Editing a minibinder against a Bacteroidales lipocalin-like protein

The target is a lipocalin-like domain-containing protein from Bacteroidales, or possibly one domain of it.

Target sequence: MNFKGSHVLLLFFLSNLLFLSCSDDKDILKLDAESLKQTSWSGQHIESYNGGENVLYSEVGIIFYTTETGRYDLKYETDVDPSITEFEYFVDGKLLFIKNNISLGGYWLLIEKSKDKMVLEQSSGGEYSYKATLILERRH

Starting binder: MSEEDEEYLKVLEEILEQNLRLVEVPGMSDEQLKNVLIGRFGDALYEAMSNEEAVAQLEKEATSDDGKRIFRLMKEVVEAR

Folding the sequences together gives this model.
Amino acid sequence: MNFKGSHVLLLFFLSNLLFLSCSDDKDILKLDAESLKQTSWSGQHIESYNGGENVLYSEVGIIFYTTETGRYDLKYETDVDPSITEFEYFVDGKLLFIKNNISLGGYWLLIEKSKDKMVLEQSSGGEYSYKATLILERRH
Amino acid sequence: MSEEDEEYLKVLEEILEQNLRLVEVPGMSDEQLKNVLIGRFGDALYEAMSNEEAVAQLEKEATSDDGKRIFRLMKEVVEAR
Repeated sequence: MNFKGSHVLLLFFLSNLLFLSCSDDKDILKLDAESLKQTSWSGQHIESYNGGENVLYSEVGIIFYTTETGRYDLKYETDVDPSITEFEYFVDGKLLFIKNNISLGGYWLLIEKSKDKMVLEQSSGGEYSYKATLILERRH
Repeated sequence: MSEEDEEYLKVLEEILEQNLRLVEVPGMSDEQLKNVLIGRFGDALYEAMSNEEAVAQLEKEATSDDGKRIFRLMKEVVEAR
């Protein structure tokens, strides 16, 4: 078994993998409750059920009142008026946890963040999988 | 009803309302609605459905055909657990 060419390729491949790992952007994407408090956001809430066979869209607004509390509103296409829910929350790195809530409750993972934009995702795996996405823009 | 019962009822009402929106999605079968109830609402549904006063009140409120369908599915999911 002679792999002279394979050894060179493998070393090159491993070298490139190490650089890709070191350039991970984990430290850039963070949530900070002090930065969130007294901010207002609006955008889309997208829910995908049954492996994507069933998709539901709603308009969302979120106000973070304090470092631990906020309010969101949801309006689906067939709704006359938005539903409004007050919530408690905390953040931890890339995670936002909305407590004691049905519609937006649970853990959200920060996927994208800038001064005026946040994208968060929530999912559950297995045979009952679903995925939800919040695409939010800062309101001024 | 106590304040605690009203909190559980609010949870159940939100689950019902969310699933009423899903009924309008084409191709949504009873099996797919049960999958949503289990997969998205699971623990909240199970806990809130354990409150007999809240469940009784939700049954009175679920007057539409779609509402009755979803309430039935909520019970079936809990009973099958």

None of these binders has been made or assayed; all structures and binding effects are computed predictions.

Problem: The parent sequence, meaning the best design so far, is initially the starting binder. R40F replaces its Arg40 in helix 2, which salt-bridges to target Glu47, hydrogen-bonds to Tyr49 and the Ser103 backbone, and lies against Tyr49 and Tyr130. Is this an edit I'd regret ordering?

Solution: Probably; predicted binding gets worse, and Arg40 stays. The mutant cannot be placed reliably on the target. A phenyl ring could pack against tyrosines, but this site likely also needs arginine's charge or hydrogen bonds.

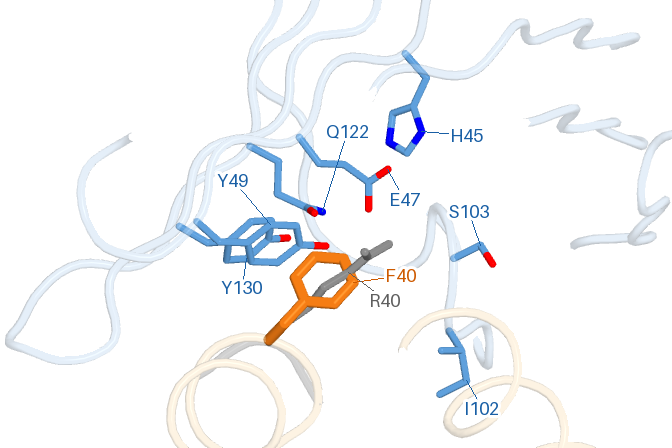
R40F overlaid on the parent's pose near target Glu47, Tyr49 and Tyr130, with the old side chain gray, the new one orange and target residues blue. These views use one predicted model apiece and draw its polar contacts as dashes; only those that persist from model to model count as bonds in the text.

Problem: Q18G/R40I changes the same arginine and binder Gln18 in helix 1, which hydrogen-bonds to target Glu47 and Tyr76. Briefly, what does the pair do to binding?

Solution: It impairs predicted binding and is dropped. No dependable bound structure emerges. Both edits remove polar groups, and glycine may loosen the helix, but their effects cannot be separated.

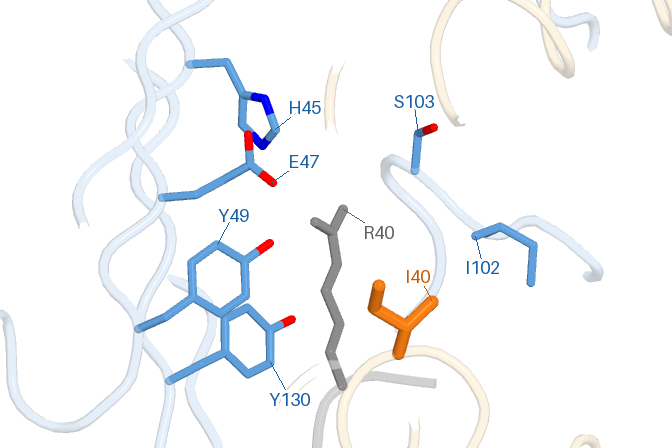
R40I overlaid on the parent's pose, near target Glu47, Tyr49 and Tyr130.

Problem: E53K reverses the charge of binder Glu53 in helix 4, which has no lasting contact with the target. Hypothetically, would binding be worse or better?

Solution: Neither; predicted binding is about the same, so the parent sequence stands. Lysine also stays clear of the target, which probably explains the indifference.

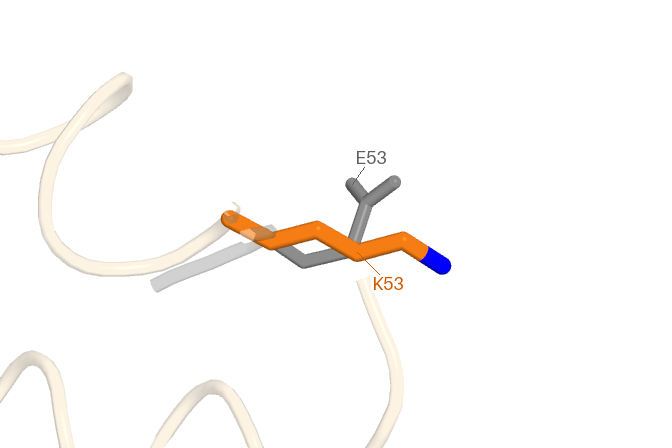
E53K, with no target residue near enough to draw.

Problem: R21F replaces binder Arg21 in helix 1, which rests against target Tyr76 and forms a salt bridge with Asp79. Would I regret ordering it?

Solution: Probably; binding is predicted to weaken, and the edit is discarded. The mutant's placement is uncertain. Phenylalanine cannot pair with aspartate, and any ring packing apparently fails to compensate.

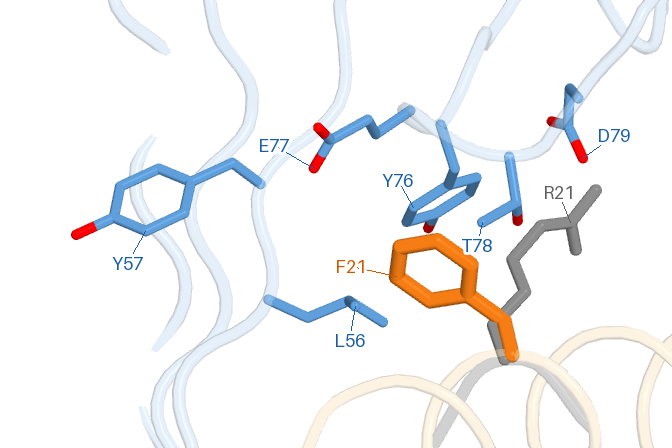
R21F overlaid on the parent's pose, near target Leu56, Tyr76 and Asp79.

Problem: R21A instead trims that arginine, the partner of target Tyr76 and Asp79, to a methyl group. In brief, how does binding respond?

Solution: It suffers in the prediction, so Arg21 remains. Again there is no trustworthy pose. Since a small replacement also loses, missing interactions seem a likelier cause than crowding.

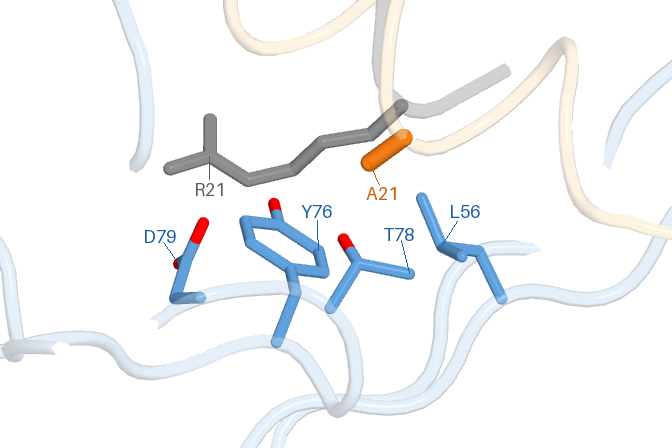
R21A beside target Leu56, Tyr76 and Asp79.

Problem: Q32Y alters binder Gln32 in helix 2, which touches target Asn50 and hydrogen-bonds to target Glu53. Would this mutant bind worse or better?

Solution: Worse, by prediction, and it is set aside. Its bound arrangement is unresolved. A rigid, bulky tyrosine may be unable to put a hydrogen-bond donor where the flexible glutamine does.

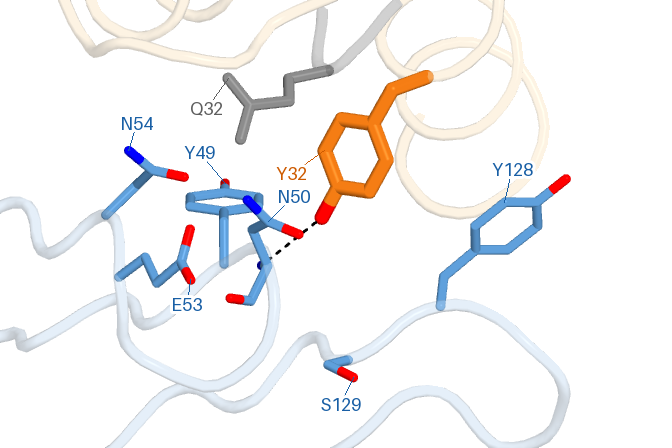
Q32Y beside target Asn50, Glu53 and Asn54.

Problem: A80S adds a hydroxyl to binder Ala80 in helix 5, which makes no consistent target contact. Would ordering it be a cause for regret?

Solution: Not really; computed binding is essentially unchanged, and the parent sequence is retained. Serine finds no partner either, presumably because it lies too far from the interface.

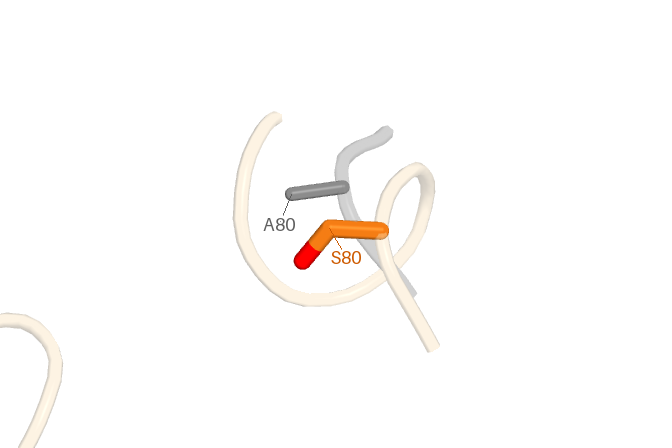
A80S, with no target residue within drawing range.

Problem: R21H/V25N changes two residues in binder helix 1: Arg21, which meets target Tyr76 and Asp79, and Val25, which leans on target Asn54. Briefly, what happens to binding?

Solution: It is predicted to improve, and this mutant becomes the parent sequence. Binder His21 still touches target Tyr76 but lacks the salt bridge, while binder Asn25 only grazes target Leu56. A backbone hydrogen bond appears between binder Gln32 and target Asn50. These contacts do not reveal which edit helps.

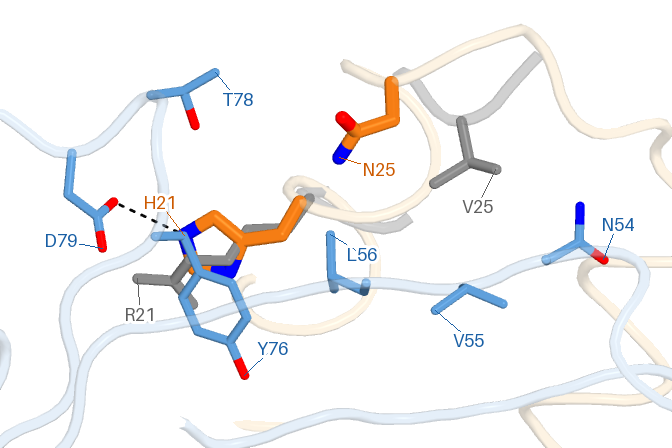
R21H/V25N beside target Asn54, Leu56, Tyr76 and Asp79.

Problem: H21R returns binder His21, now against target Tyr76, to arginine while keeping binder Asn25. Hypothetically, is binding worse or better?

Solution: Better, as modelled, and the edit is kept. Arg21 contacts target Leu56 and Tyr76 and regains the Asp79 salt bridge, a likely source of the gain, although binder Gln18 loses a hydrogen bond to target Ser103. Only V25N now differs from the start, so it appears to account for the previous improvement.

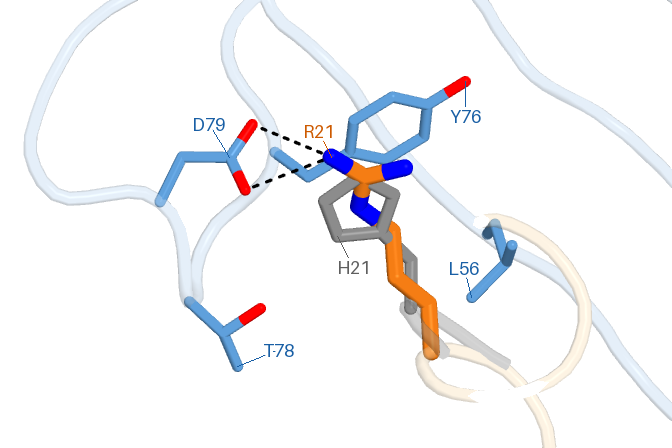
H21R beside target Leu56, Tyr76 and Asp79.

Problem: G39S adds a side chain to binder Gly39 in helix 2, which just brushes target Ser124, Tyr128 and Tyr130. Is it something I'd regret ordering?

Solution: No, it improves predicted binding and joins the parent sequence. Ser39 forms a backbone hydrogen bond with target Ser124, and binder Ile15 reaches target Ile102. Binder Asn35 and Ile38 leave target Tyr128, and binder Arg40 loses a hydrogen bond to the target's Ile102 backbone. A small polar residue may let the helix settle more favorably.

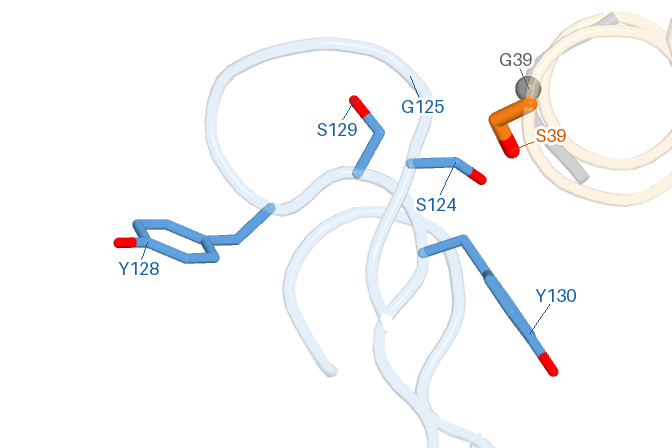
G39S beside target Ser124, Tyr128 and Tyr130.

Problem: S39H puts a ring in place of binder Ser39, with its backbone hydrogen bond to target Ser124. In short, what is the effect on binding?

Solution: Predicted binding is impaired, so serine stays. His39 only skims target Ser124, and the backbone bond between binder Gln32 and target Asn50 disappears. Binder Gln18 gains a hydrogen bond to target Tyr49, and binder Pro26 meets target Asn54, but histidine is probably too bulky for the close approach serine allows.

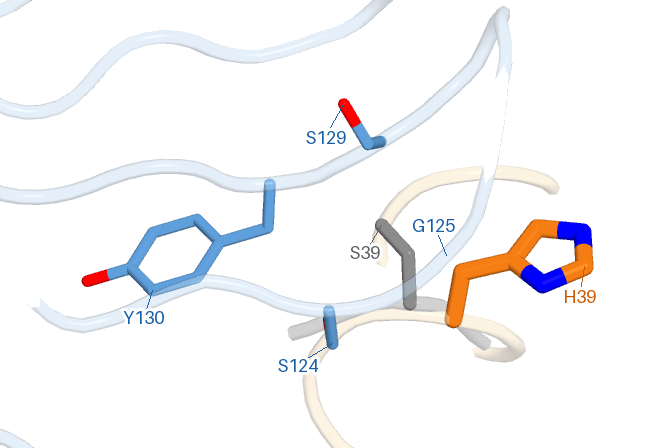
S39H beside target Ser124, Gly125 and Tyr130.

Problem: R21H/L22P replaces binder Arg21, partner of target Tyr76 and Asp79, and its helix 1 neighbor Leu22, which nestles against target Tyr49 and Leu56. Would binding be worse or better?

Solution: Far worse, by prediction, and neither edit is kept. The binder shifts, with His21 on target Tyr76 and Pro22 on target Leu56 alone. Binder Gln18 loses its hydrogen bonds to target Glu47 and Tyr76, and binder Ile15 leaves target Ile102. Proline plausibly distorts the helix, though the lost salt bridge may contribute too.

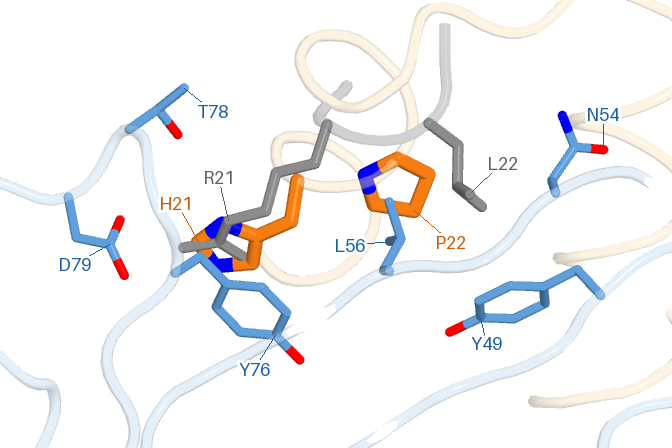
R21H/L22P beside target Tyr49, Leu56, Tyr76 and Asp79.

Problem: R21E/M28I changes binder Arg21, beside target Tyr76 and Asp79, and binder Met28, a loop residue touching target Asn54. Would I regret this order?

Solution: Very probably; predicted binding gets much worse, and the pair is rejected. No reliable complex is obtained. Glutamate could repel target Asp79, and branched isoleucine may fit the loop poorly, but neither edit is examined alone.

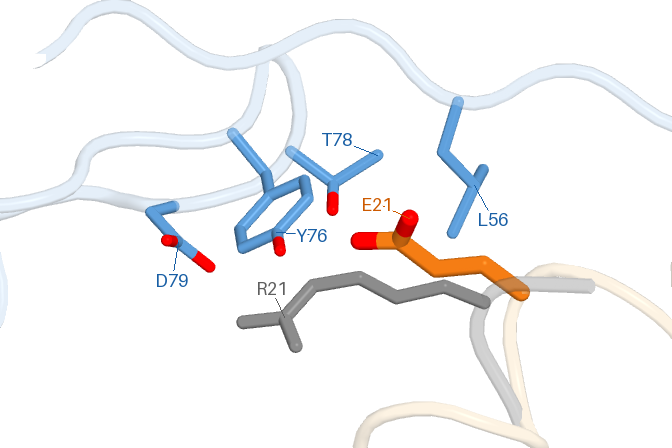
R21E overlaid on the parent's pose, near target Tyr76 and Asp79.

Problem: P26N replaces binder Pro26 at the end of helix 1, which has no persistent target contact. Briefly, what does it do to binding?

Solution: It improves computed binding and is carried forward. Asn26 rests against target Asn54, and binder Asn25 now packs against target Leu56. Removing proline's constraint may help the helix end fit along this target strand.

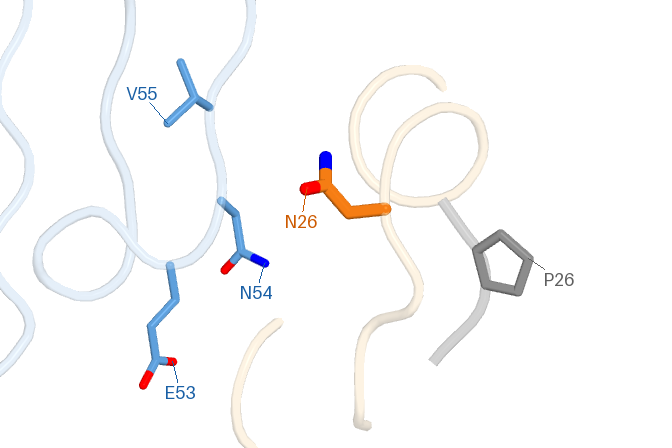
P26N near target Glu53, Asn54 and Val55, with the old binder overlaid on the new pose.

Problem: N25V restores the original valine in place of binder Asn25, now against target Leu56. Hypothetically, does that make binding worse or better?

Solution: Much worse in the prediction, so the parent sequence is unchanged. The mutant has no well-defined placement. Valine would ordinarily suit a leucine neighbor, and the contacts do not explain the drop.

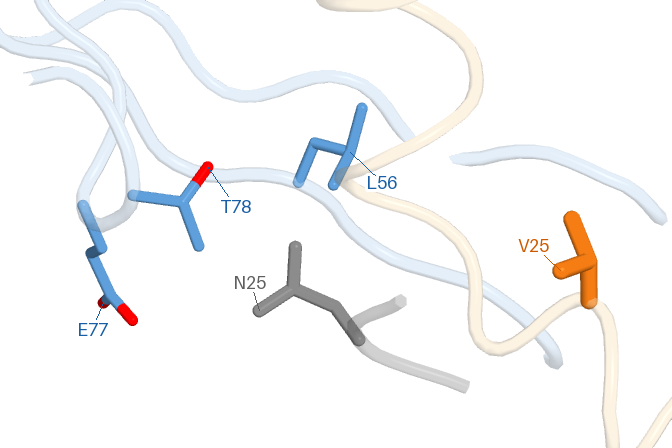
N25V overlaid on the parent's pose, near target Leu56, Glu77 and Thr78.

Problem: N25V/E52K combines that edit beside target Leu56 with a charge reversal at binder Glu52 in helix 4, which has no regular target partner. Is this a mutant I'd regret ordering?

Solution: No, predicted binding improves, and both edits enter the parent sequence. Binder Val25 touches target Leu56 and Glu77, and binder Gln18 gains packing against target Tyr76. Only E52K separates this mutant from the previous one, yet Lys52 makes no lasting contact. Long-range electrostatics or variability in the prediction might be responsible; the cause remains open.

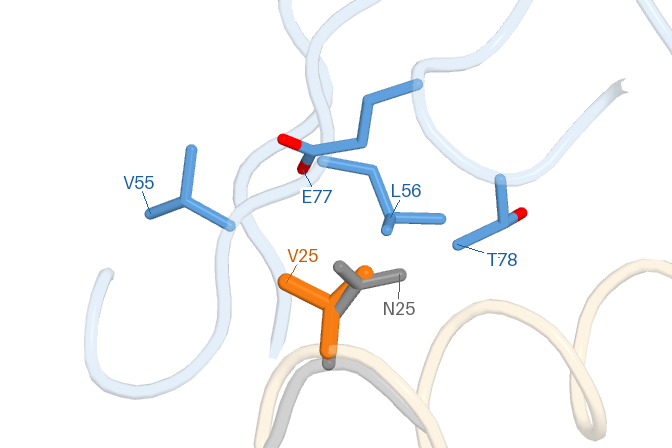
N25V beside target Val55, Leu56 and Glu77.

Problem: S39Q lengthens binder Ser39, which shares a backbone hydrogen bond with target Ser124. In brief, how does binding fare?

Solution: It is predicted to fall sharply, and serine is retained. No convincing pose is found. As with histidine, the likely difficulty is too little room for a larger side chain, even a polar one.

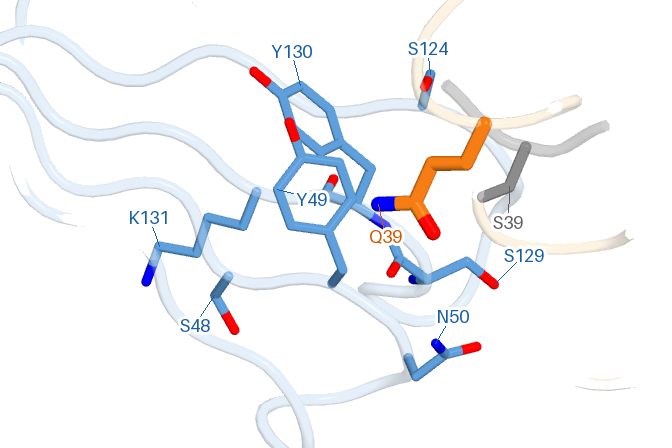
S39Q overlaid on the parent's pose, near target Tyr49, Ser124 and Tyr130.

Problem: E14V replaces binder Glu14 in helix 1, which lies against target Ile102. Would the mutant bind worse or better?

Solution: Far worse, as computed, so Glu14 stays. Val14 still touches target Ile102, but the binder moves: its Gln18 loses packing with target Tyr76, and its Asn35 loses a hydrogen bond to target Asn50. Valine's short, branched shape and weaker helix preference may outweigh its hydrophobic match.

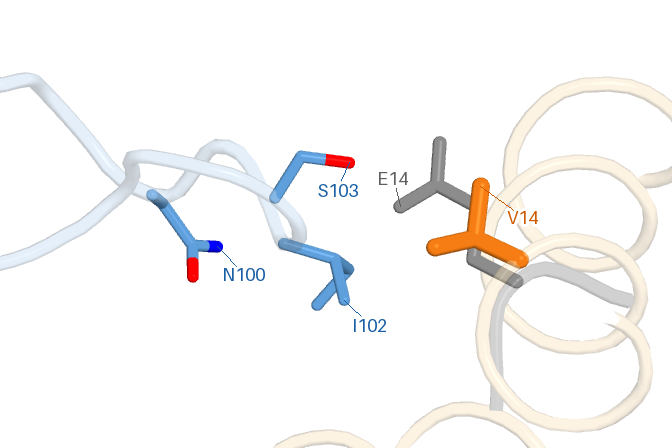
E14V beside target Asn100, Ile102 and Ser103.

The best design is the N25V/E52K mutant, which differs from the start by P26N/G39S/E52K because positions 21 and 25 return to their original residues. It is predicted to bind far better than the start, with a confidently modelled interface.

Final binder: MSEEDEEYLKVLEEILEQNLRLVEVNGMSDEQLKNVLISRFGDALYEAMSNKEAVAQLEKEATSDDGKRIFRLMKEVVEAR

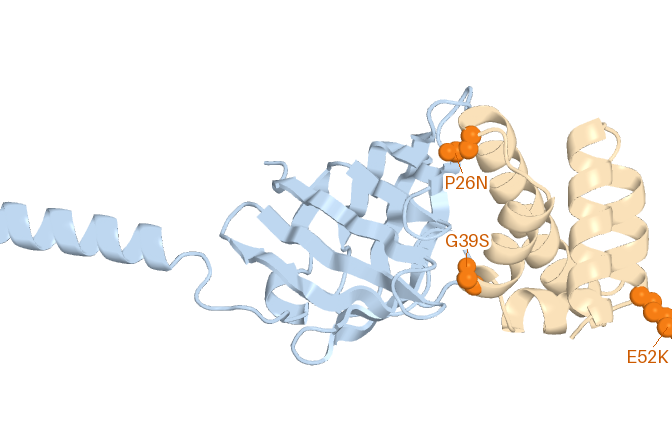
The whole final complex, with the target pale blue, the binder pale orange and side chains that differ from the start as orange spheres.

The predictions favor an interface carried by binder helices 1 and 2, with arginine at positions 21 and 40. Binder Arg21 pairs with target Asp79 while lying over Leu56 and Tyr76. In the final model, binder Arg40 rests on target Tyr49 and Tyr130 and hydrogen-bonds to Tyr130 and the Ser103 backbone. Binder amides supply further hydrogen bonds: Gln18 to target Glu47, Tyr49 and Tyr76, Gln32 to target Asn50 and Glu53, and Asn35 to target Asn50. Hydrophobic packing comes from binder Leu22, Val36 and Phe41 around target Tyr49, Leu56 and Ile102, though none is edited alone.

The predictions also favor a small serine at binder position 39, glutamate over valine at 14, and asparagine over proline at 26, where it reaches target Asn54 and the Val55 backbone. Valine at 25 beats asparagine only alongside binder Lys52. They disfavor hydrophobic replacements for either arginine, tyrosine at 32 and bulk at 39, and, on the weaker evidence of paired edits, an acid at 21 or a helix breaker at 18 or 22.